Q: How does a nanobody hold a surface where greasy helix side chains lie between acidic residues and a glycine-containing loop?

A: That is the problem posed by this site on an EAL domain-containing protein from Gammaproteobacteria. Nonpolar groups need covering, while charges and exposed backbone need polar partners. All structures and binding outcomes here are computed predictions, not measurements.

Q: The target sequence is: HEENIPASQLELELTESLLLDATDDTRQQLERLKSLGLTLAMDDFGTGYSSLSYLKKFPIDVIKIDRSFIKDIPDSQDDMEITSAVIAMAHNLKLKVGAEGVESAEQLAFLRRNRCDIGQGYLFDRPS

The starting nanobody is: QVQLQESGGGLVQPGGSLRLSCAASGSALIGALVGWYRQDPGKGRELVALINYYGHANYAGSVKGRFTISRDNAKNTVYLEMSSLKPEDTAVYYCNARRRDDGGEIRSFWGQGTQVTVSS

Computed backbone of the complex, before any changes:
Amino acid sequence: HEENIPASQLELELTESLLLDATDDTRQQLERLKSLGLTLAMDDFGTGYSSLSYLKKFPIDVIKIDRSFIKDIPDSQDDMEITSAVIAMAHNLKLKVGAEGVESAEQLAFLRRNRCDIGQGYLFDRPS
Amino acid sequence: QVQLQESGGGLVQPGGSLRLSCAASGSALIGALVGWYRQDPGKGRELVALINYYGHANYAGSVKGRFTISRDNAKNTVYLEMSSLKPEDTAVYYCNARRRDDGGEIRSFWGQGTQVTVSS
């Protein structure tokens, strides 16, 4: 048996170098991929590429939070504070937030309390 | 090898204003996510303002509308403009920078802190 994987479960991660070299053709190709249902995600928020001009120019759906922000939650209050602020910043820009490297129930609970759009597969199959 | 130095703290009356500076050695703030934290004795630090390299900012609810974070990338410096200061703003203020090192890991760097005291 072959199973069809819905395009909504597929995510294309965009890097800074791709966006720096982007042309109008690049933007159009990204729009075509979105029309097929793929989610467009940008890695790194705040330590990589999160210029407002790029976010307006390209149809980015998701900002991914690096695992280094997550790995010490809940033991690090500093990490919890900054992660909450990054999530809030992304939501003010109308972006969904994914988190990578979630390893514990406590980390997941923290992310849910902050309305993170769930890492580890939940990004595409959110409970409703 | 990143060194951060805060300045601009001091004693101010309620309703007053202060401008804090966070100056970094070398090119330490290039590509960095920078935050201002404040700390009451015996507690963890509270993040009050955050700014990314391109100028997007976020604020704690307790300071929103009164504090403004900004950065001057040419001077390798981040500022916190504090206005309408209240006694509750009394704290040691720390600058924190997070940036990707040469190995691809995000590292966290802290300054020494600067005291802000709001009192009549």
């Amino acid at each position: 048996h072959e199973e069809n994987i819905p395009a909504s479960q597929l995510e294309l991660e965009l890097t800074e170098s791709l966006l720096l070299d982007a042309t109008d053709d690049t933007r159009q190709q990204l729009e075509r991929l979105k029309s097929l249902g793929l989610t467009l995600a940008m890695d790194d928020f705040g330590t990589g590429y999160s210029s407002l001009s790029y976010l307006k120019k390209f149809p980015i759906d998701v900002i991914k939070i690096d695992r280094s922000f997550i790995k010490d939650i809940p033991d690090s209050q500093d990490d919890m504070e900054i992660t909450s602020a990054v999530i809030a910043m992304a939501h003010n820009l109308k972006l969904k937030v994914g988190a990578e490297g979630v390893e514990s129930a406590e980390q997941l609970a923290f992310l849910r309390r902050n309305r993170c759009d769930i890492g580890q597969g939940y990004l595409f199959d959110r409970p409703s | 090898q990143v060194q951060l130095q805060e300045s601009g703290g001091g004693l101010v009356q309620p309703g007053g204003s202060l401008r804090l500076s966070c100056a970094a050695s070398g090119s330490a703030l290039i590509g960095a996510l920078v935050g201002w934290y404040r700390q009451d004795p015996g507690k963890g630090r509270e993040l009050v303002a955050l700014i990314n390299y391109y100028g997007h900012a976020n604020y704690a609810g307790s300071v929103k509308g009164r504090f403004t974070i900004s950065r001057d990338n040419a001077k390798n410096t981040v500022y916190l403009e504090m206005s309408s200061l209240k006694p509750e703003d009394t704290a040691v203020y720390y600058c924190n920078a997070r940036r990707r090192d040469d190995g691809g890991e995000i590292r966290s760097f802290w300054g020494q802190g600067t005291q802000v005291t709001v009192s009549s």

Numbering runs sequentially along each chain, without an antibody scheme. Where do they meet?

A: The nanobody's CDR2 spans the target's G46–S51 loop and the helix bearing A85 and M89. CDR1 and CDR3 share target F69 and I82, CDR3 arginines pair with target D44 and D79, and the framework surrounds target D78. Every substitution is in the nanobody, and each step is compared with the running best.

Q: The first step is Y54F/D102S. Y54 in CDR2 lies against target Y49, S50 and S51, while D102 in CDR3 has no steady partner. What happens?

A: Predicted binding is much weaker, and no reliable pose emerges. The lost hydroxyl or the lost charge could matter, but the contacts do not explain the result.

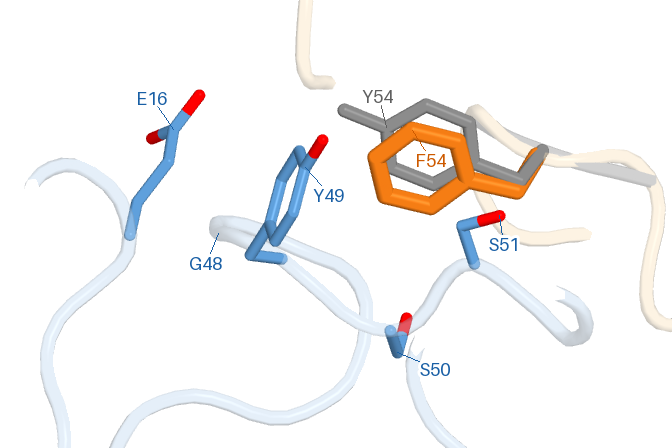
Y54F overlaid on the earlier pose near target Y49, S50 and S51, with the old side chain gray, the new one orange and target residues blue. These views use one predicted model apiece and draw its polar contacts as dashes; the discussion ignores those that don't recur across predictions.

Q: What about Y54D/N58L? It replaces the same tyrosine, along with CDR2's N58, which rests on target A85 and M89.

A: The modelled interface deteriorates sharply, leaving the nanobody's placement uncertain. A ring becomes an acid and an amide becomes a hydrocarbon, and this step cannot separate their effects.

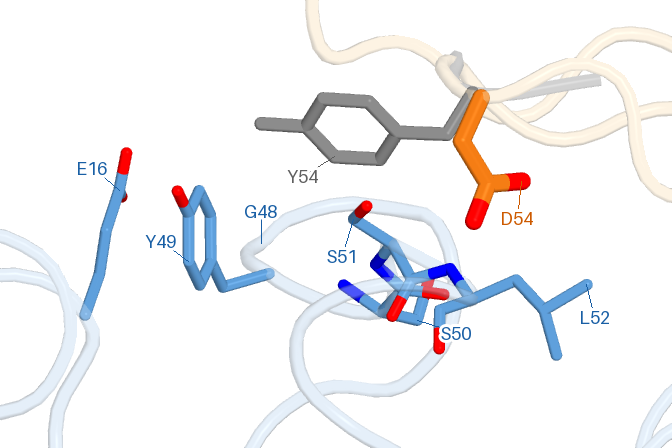
Y54D overlaid on the earlier pose, beside target Y49, S50, S51 and L52.

Q: Next is N52H/N96S. N52 in CDR2 sits against target G46, and N96 in CDR3 grazes target I82.

A: Predicted binding is essentially unchanged. H52 keeps G46 and adds target L52, S96 has no steady contact, and binder Y53 settles against target Y49. Meanwhile binder L33 loses target I82, binder Y54 loses target S51, and framework Y37 loses its hydrogen bond to the target's D78 backbone. Gains and losses seem to cancel, so the starting design remains the running best.

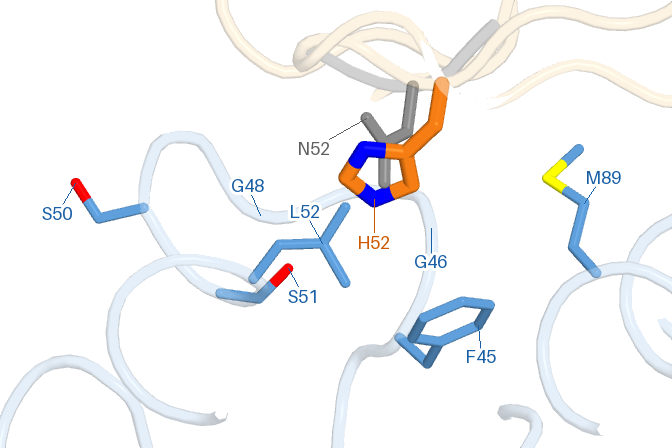
N52H with target G46, L52 and M89.

Q: And H56L/R98I? H56 in CDR2 touches target L52, M89 and L93. R98 in CDR3 lies along target F69 and I82 and forms a salt bridge with D79.

A: The modelled interface deteriorates badly, with no trustworthy pose. Isoleucine suits nonpolar neighbors but cannot pair with D79, a plausible cost, although H56L may contribute too.

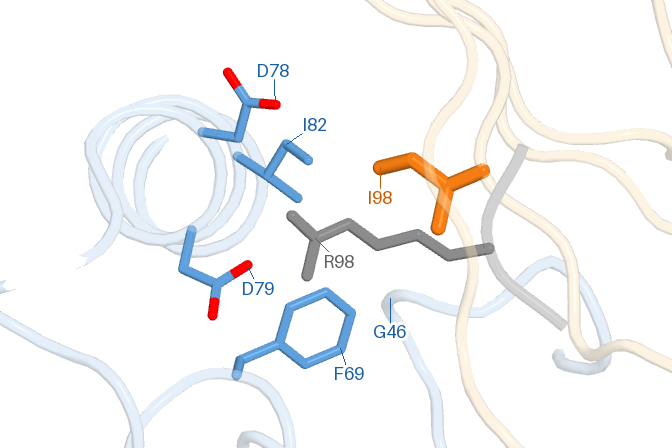
R98I among target F69, D79 and I82.

Q: G31D/Y53R alters two peripheral residues. G31 in CDR1 brushes target G46 and T47, and Y53 in CDR2 brushes G46. How does it fare?

A: Much weaker binding is predicted, without a settled pose. Such light contacts explain little, though glycine may permit a loop shape or close approach that aspartate does not.

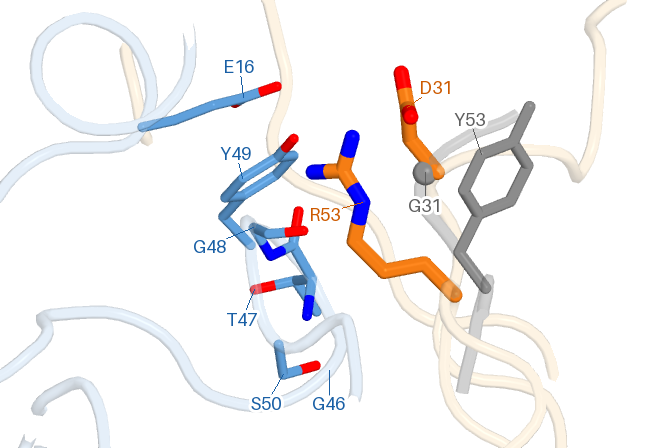
Y53R and G31D overlaid on the earlier pose, near target G46, T47 and Y49.

Q: Suppose G31D comes with N52L, replacing the asparagine against target G46?

A: Predicted binding is again far weaker, and the complex is poorly defined. Suspicion falls on the shared G31D, although it never appears alone.

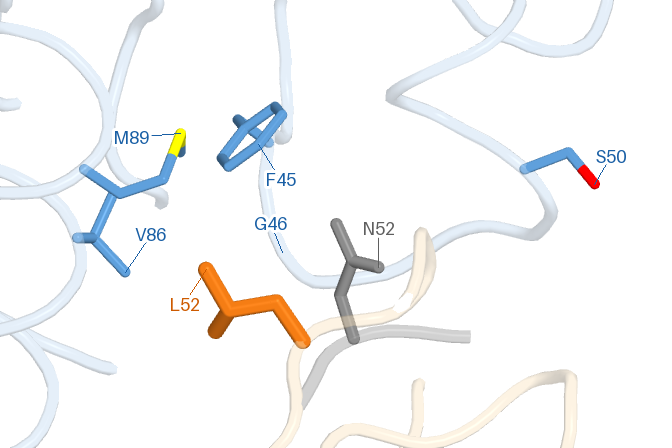
N52L near target F45, G46 and M89.

Q: G31Y/L33V changes that glycine and also CDR1's L33, which nestles against target G46, F69 and I82. What follows?

A: The modelled interface deteriorates greatly and has no dependable arrangement. Tyrosine may crowd the loop, or the shorter valine may fall short of the target's nonpolar patch.

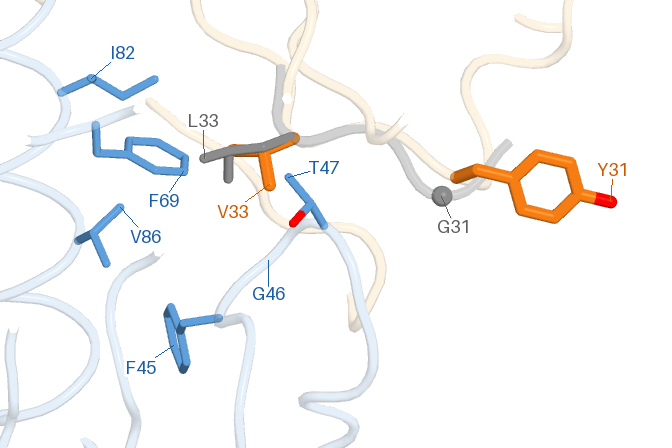
L33V and G31Y overlaid on the earlier pose, with target G46, T47, F69 and I82.

Q: Now take A57W/R100Y. A57 in CDR2 just reaches target M89, and R100 in CDR3 forms a salt bridge with target D44.

A: Predicted binding is substantially weaker, with no clear pose. Tyrosine cannot supply the positive charge that D44 had beside it, and tryptophan may be too bulky for an alanine's place.

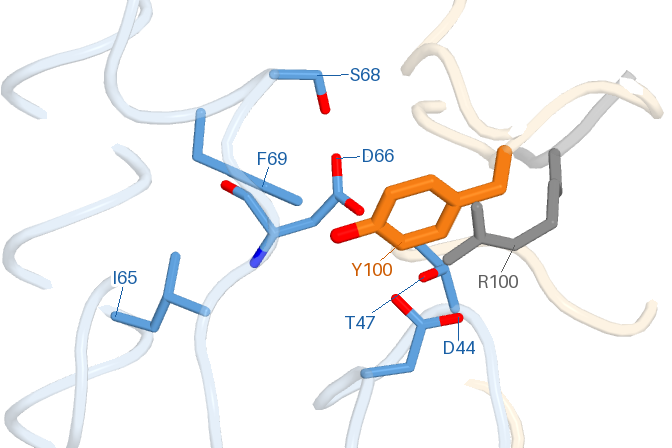
R100Y overlaid on the earlier pose, near target D44, T47 and D66.

Q: What of Y54D/A57T? Again the tyrosine lies along target Y49 to S51, and the alanine skims target M89.

A: The modelled interface improves, and this becomes the running best. D54 contacts target L52 and hydrogen-bonds to its backbone, while T57 still only skims M89. A short carboxylate is well suited to accepting a bond from an exposed backbone NH, which may explain the gain. The earlier setback with Y54D could therefore reflect N58L, unless T57 helps in some unseen way.

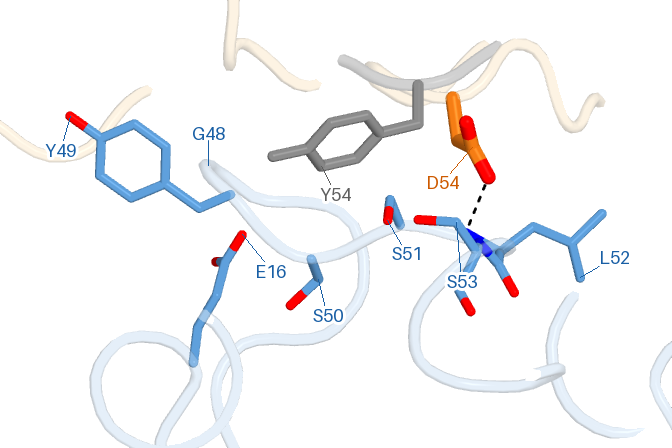
Y54D beside target S50, S51, L52 and S53.

Q: From that design comes L33F/R100L. L33 now touches target G46, T47, F69 and I82, and R100 pairs with both target D44 and D66.

A: Predicted binding is far weaker, and no convincing pose remains. Leucine would leave both acids without their partner, and phenylalanine may overfill the space at 33.

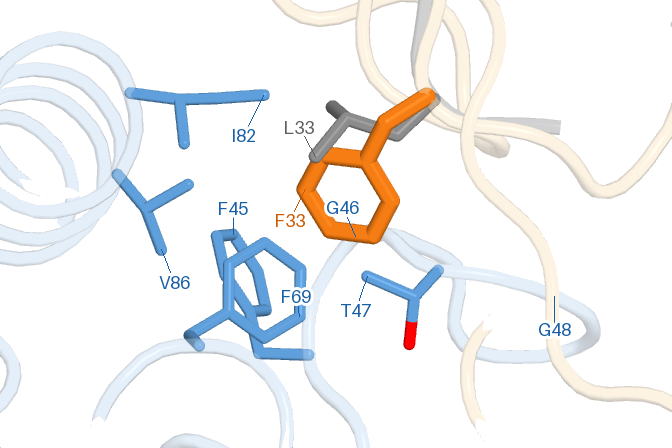
L33F overlaid on the earlier pose, among target G46, F69 and I82.

Q: How about D54F/N58I? D54 bonds to the backbone of target L52, and N58 rests on target A85.

A: The modelled interface deteriorates severely, with the placement unresolved. Phenylalanine's side chain cannot make that hydrogen bond, and branched isoleucine may fit poorly at 58. Either could be responsible.

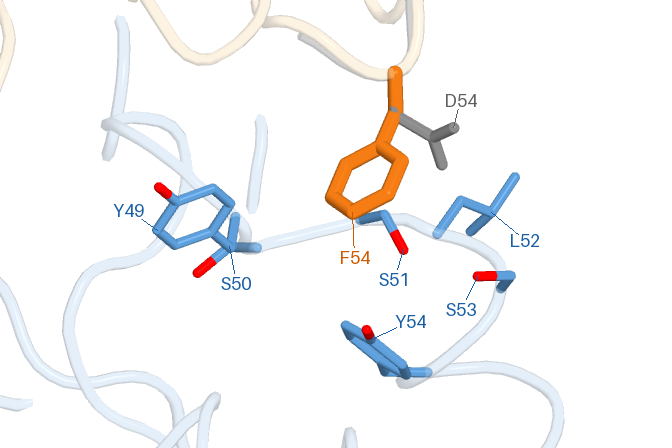
D54F overlaid on the earlier pose, near target S51, L52 and S53.

Q: R98K/R100F replaces the arginine that meets target F69, I82 and D79, and the one paired with target D44 and D66. What is the result?

A: Binding is predicted to be much weaker, with no firm pose. Lysine keeps the charge but lacks arginine's flat guanidinium group, while phenylalanine offers the acids no charge at all. Lysine's own effect remains unknown.

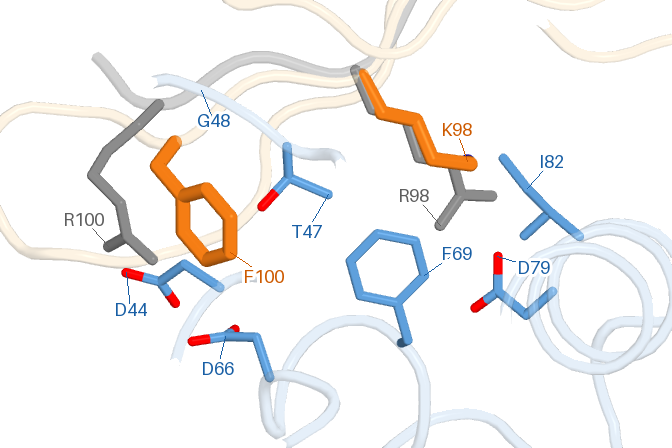
R98K and R100F overlaid on the earlier pose, with target D44, D66, F69 and D79.

Q: Then consider G31N/H56D. G31 lightly touches target T47 and G48, and H56 lies on target L52, M89 and L93.

A: The modelled interface deteriorates steeply and its geometry is uncertain. Aspartate would bring a charge against nonpolar side chains, and the CDR1 loop again loses its glycine. Both are plausible costs.

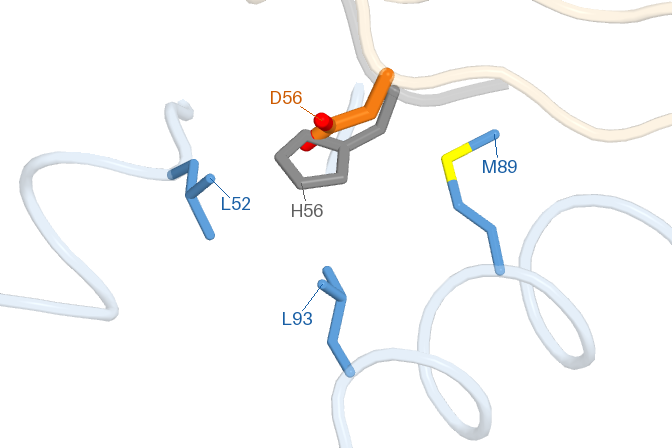
H56D overlaid on the earlier pose, facing target L52, M89 and L93.

Q: And A32P/N52L? A32 in CDR1 grazes target G46, and N52 contacts target G46 and M89.

A: Predicted binding is stronger, so both substitutions join the running best. P32 lies against target T47, G48 and Y49, and binder L52 against target M89. That outweighs some losses: binder L33 leaves target G46, binder H56 leaves M89, and R100 no longer pairs with target D66. Proline may steady CDR1 against the target loop, and leucine suits methionine, but neither earns the credit alone. The result also makes G31D the likelier problem in the earlier G31D/N52L.

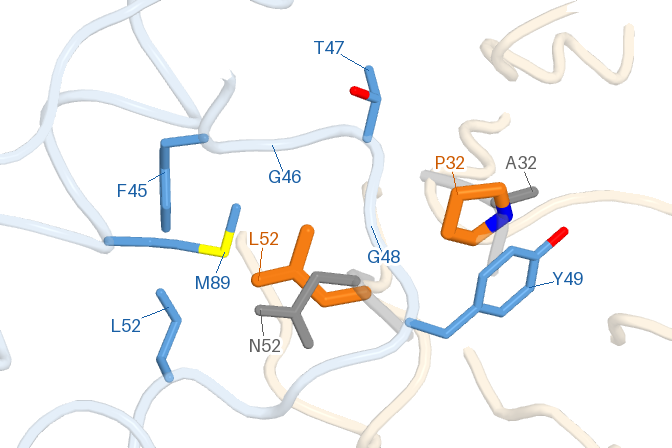
N52L and A32P with target T47, G48, Y49 and M89.

Q: Next comes L29F/D54Y. L29 in CDR1 brushes target Y49, while D54 touches target S51 and bonds to the target's L52 backbone.

A: The modelled interface deteriorates markedly, and no pose is credible. Restoring tyrosine probably forfeits the backbone bond, but the starting design had a defined pose with Y54, so L29F may share the blame.

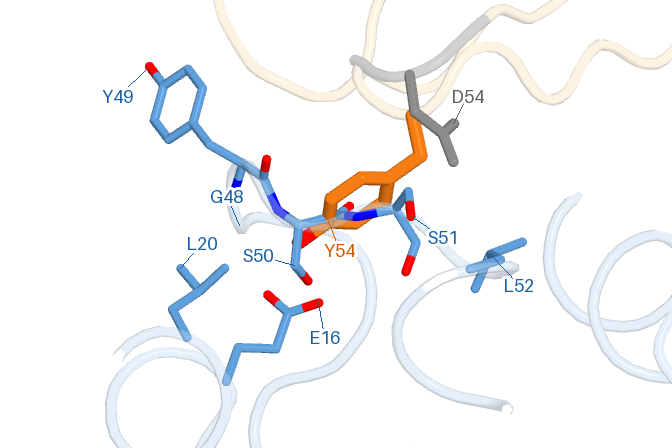
D54Y overlaid on the earlier pose, beside target Y49, S51 and L52.

Q: What does Y53K/R98V do? Y53 now leans on target Y49, and R98 still meets target F69, I82 and D79.

A: Predicted binding is a great deal weaker, with the pose in doubt. The pair removes an aromatic contact and a salt bridge, and valine has little of arginine's reach, so either loss could matter.

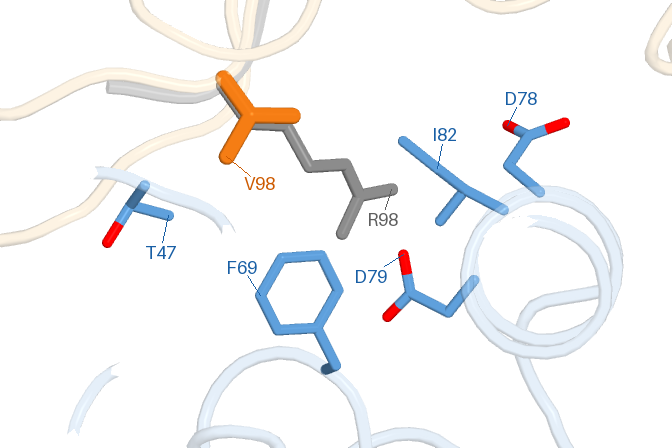
R98V near target F69, D79 and I82.

Q: And N58L/R100S, where N58 rests on target A85 and M89, and R100 pairs with target D44?

A: The modelled interface deteriorates by a wide margin. L58 keeps A85 and M89 and adds target A88, but S100 only grazes target T47, and framework L47 loses target I82. Extra nonpolar contact apparently cannot offset the missing salt bridge, or leucine itself may shift the fit, since the other variants with a hydrophobic 58 also fared poorly.

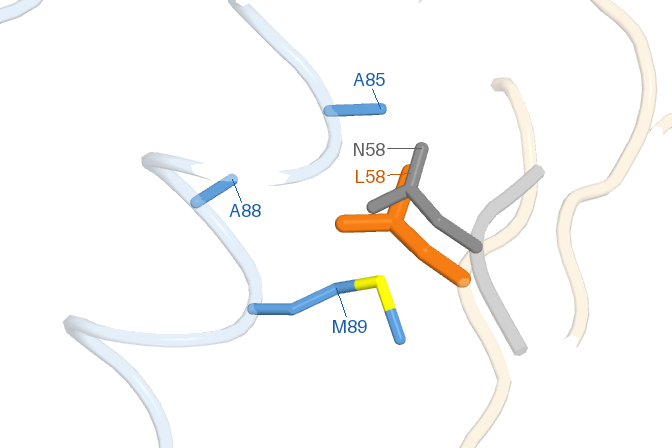
N58L against target A85, A88 and M89.

Q: Which design is best overall?

A: The one carrying A32P/N52L/Y54D/A57T. Its predicted binding is much stronger than the start's, though the modelled interface is only moderately certain.

Its sequence is: QVQLQESGGGLVQPGGSLRLSCAASGSALIGPLVGWYRQDPGKGRELVALILYDGHTNYAGSVKGRFTISRDNAKNTVYLEMSSLKPEDTAVYYCNARRRDDGGEIRSFWGQGTQVTVSS

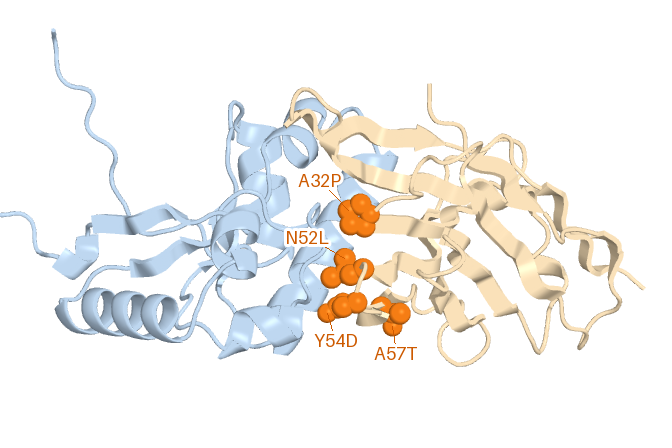
The final complex, with the target pale blue, the binder pale orange and side chains that differ from the start as orange spheres.

Q: What does this target want from a binder?

A: The predictions favor a nonpolar center with well-placed polar partners around it. Binder L33, L47, L50 and L52 cover the patch formed by target F69, I82, A85 and M89. Binder R98 and R100 pair with target D79 and D44, while framework Y37, R45 and W110 hold target D78. Along the target loop, the favored binder residues are proline at 32, tyrosine at 53 and a short hydrogen-bond acceptor, aspartate, at 54, with H56 against target L52.

Because substitutions came in pairs, the cautions are inferences. The predictions argue against replacing either CDR3 arginine, adding a side chain at 31, resizing L33, exchanging H56, making 58 hydrophobic or trading D54 for an aromatic ring.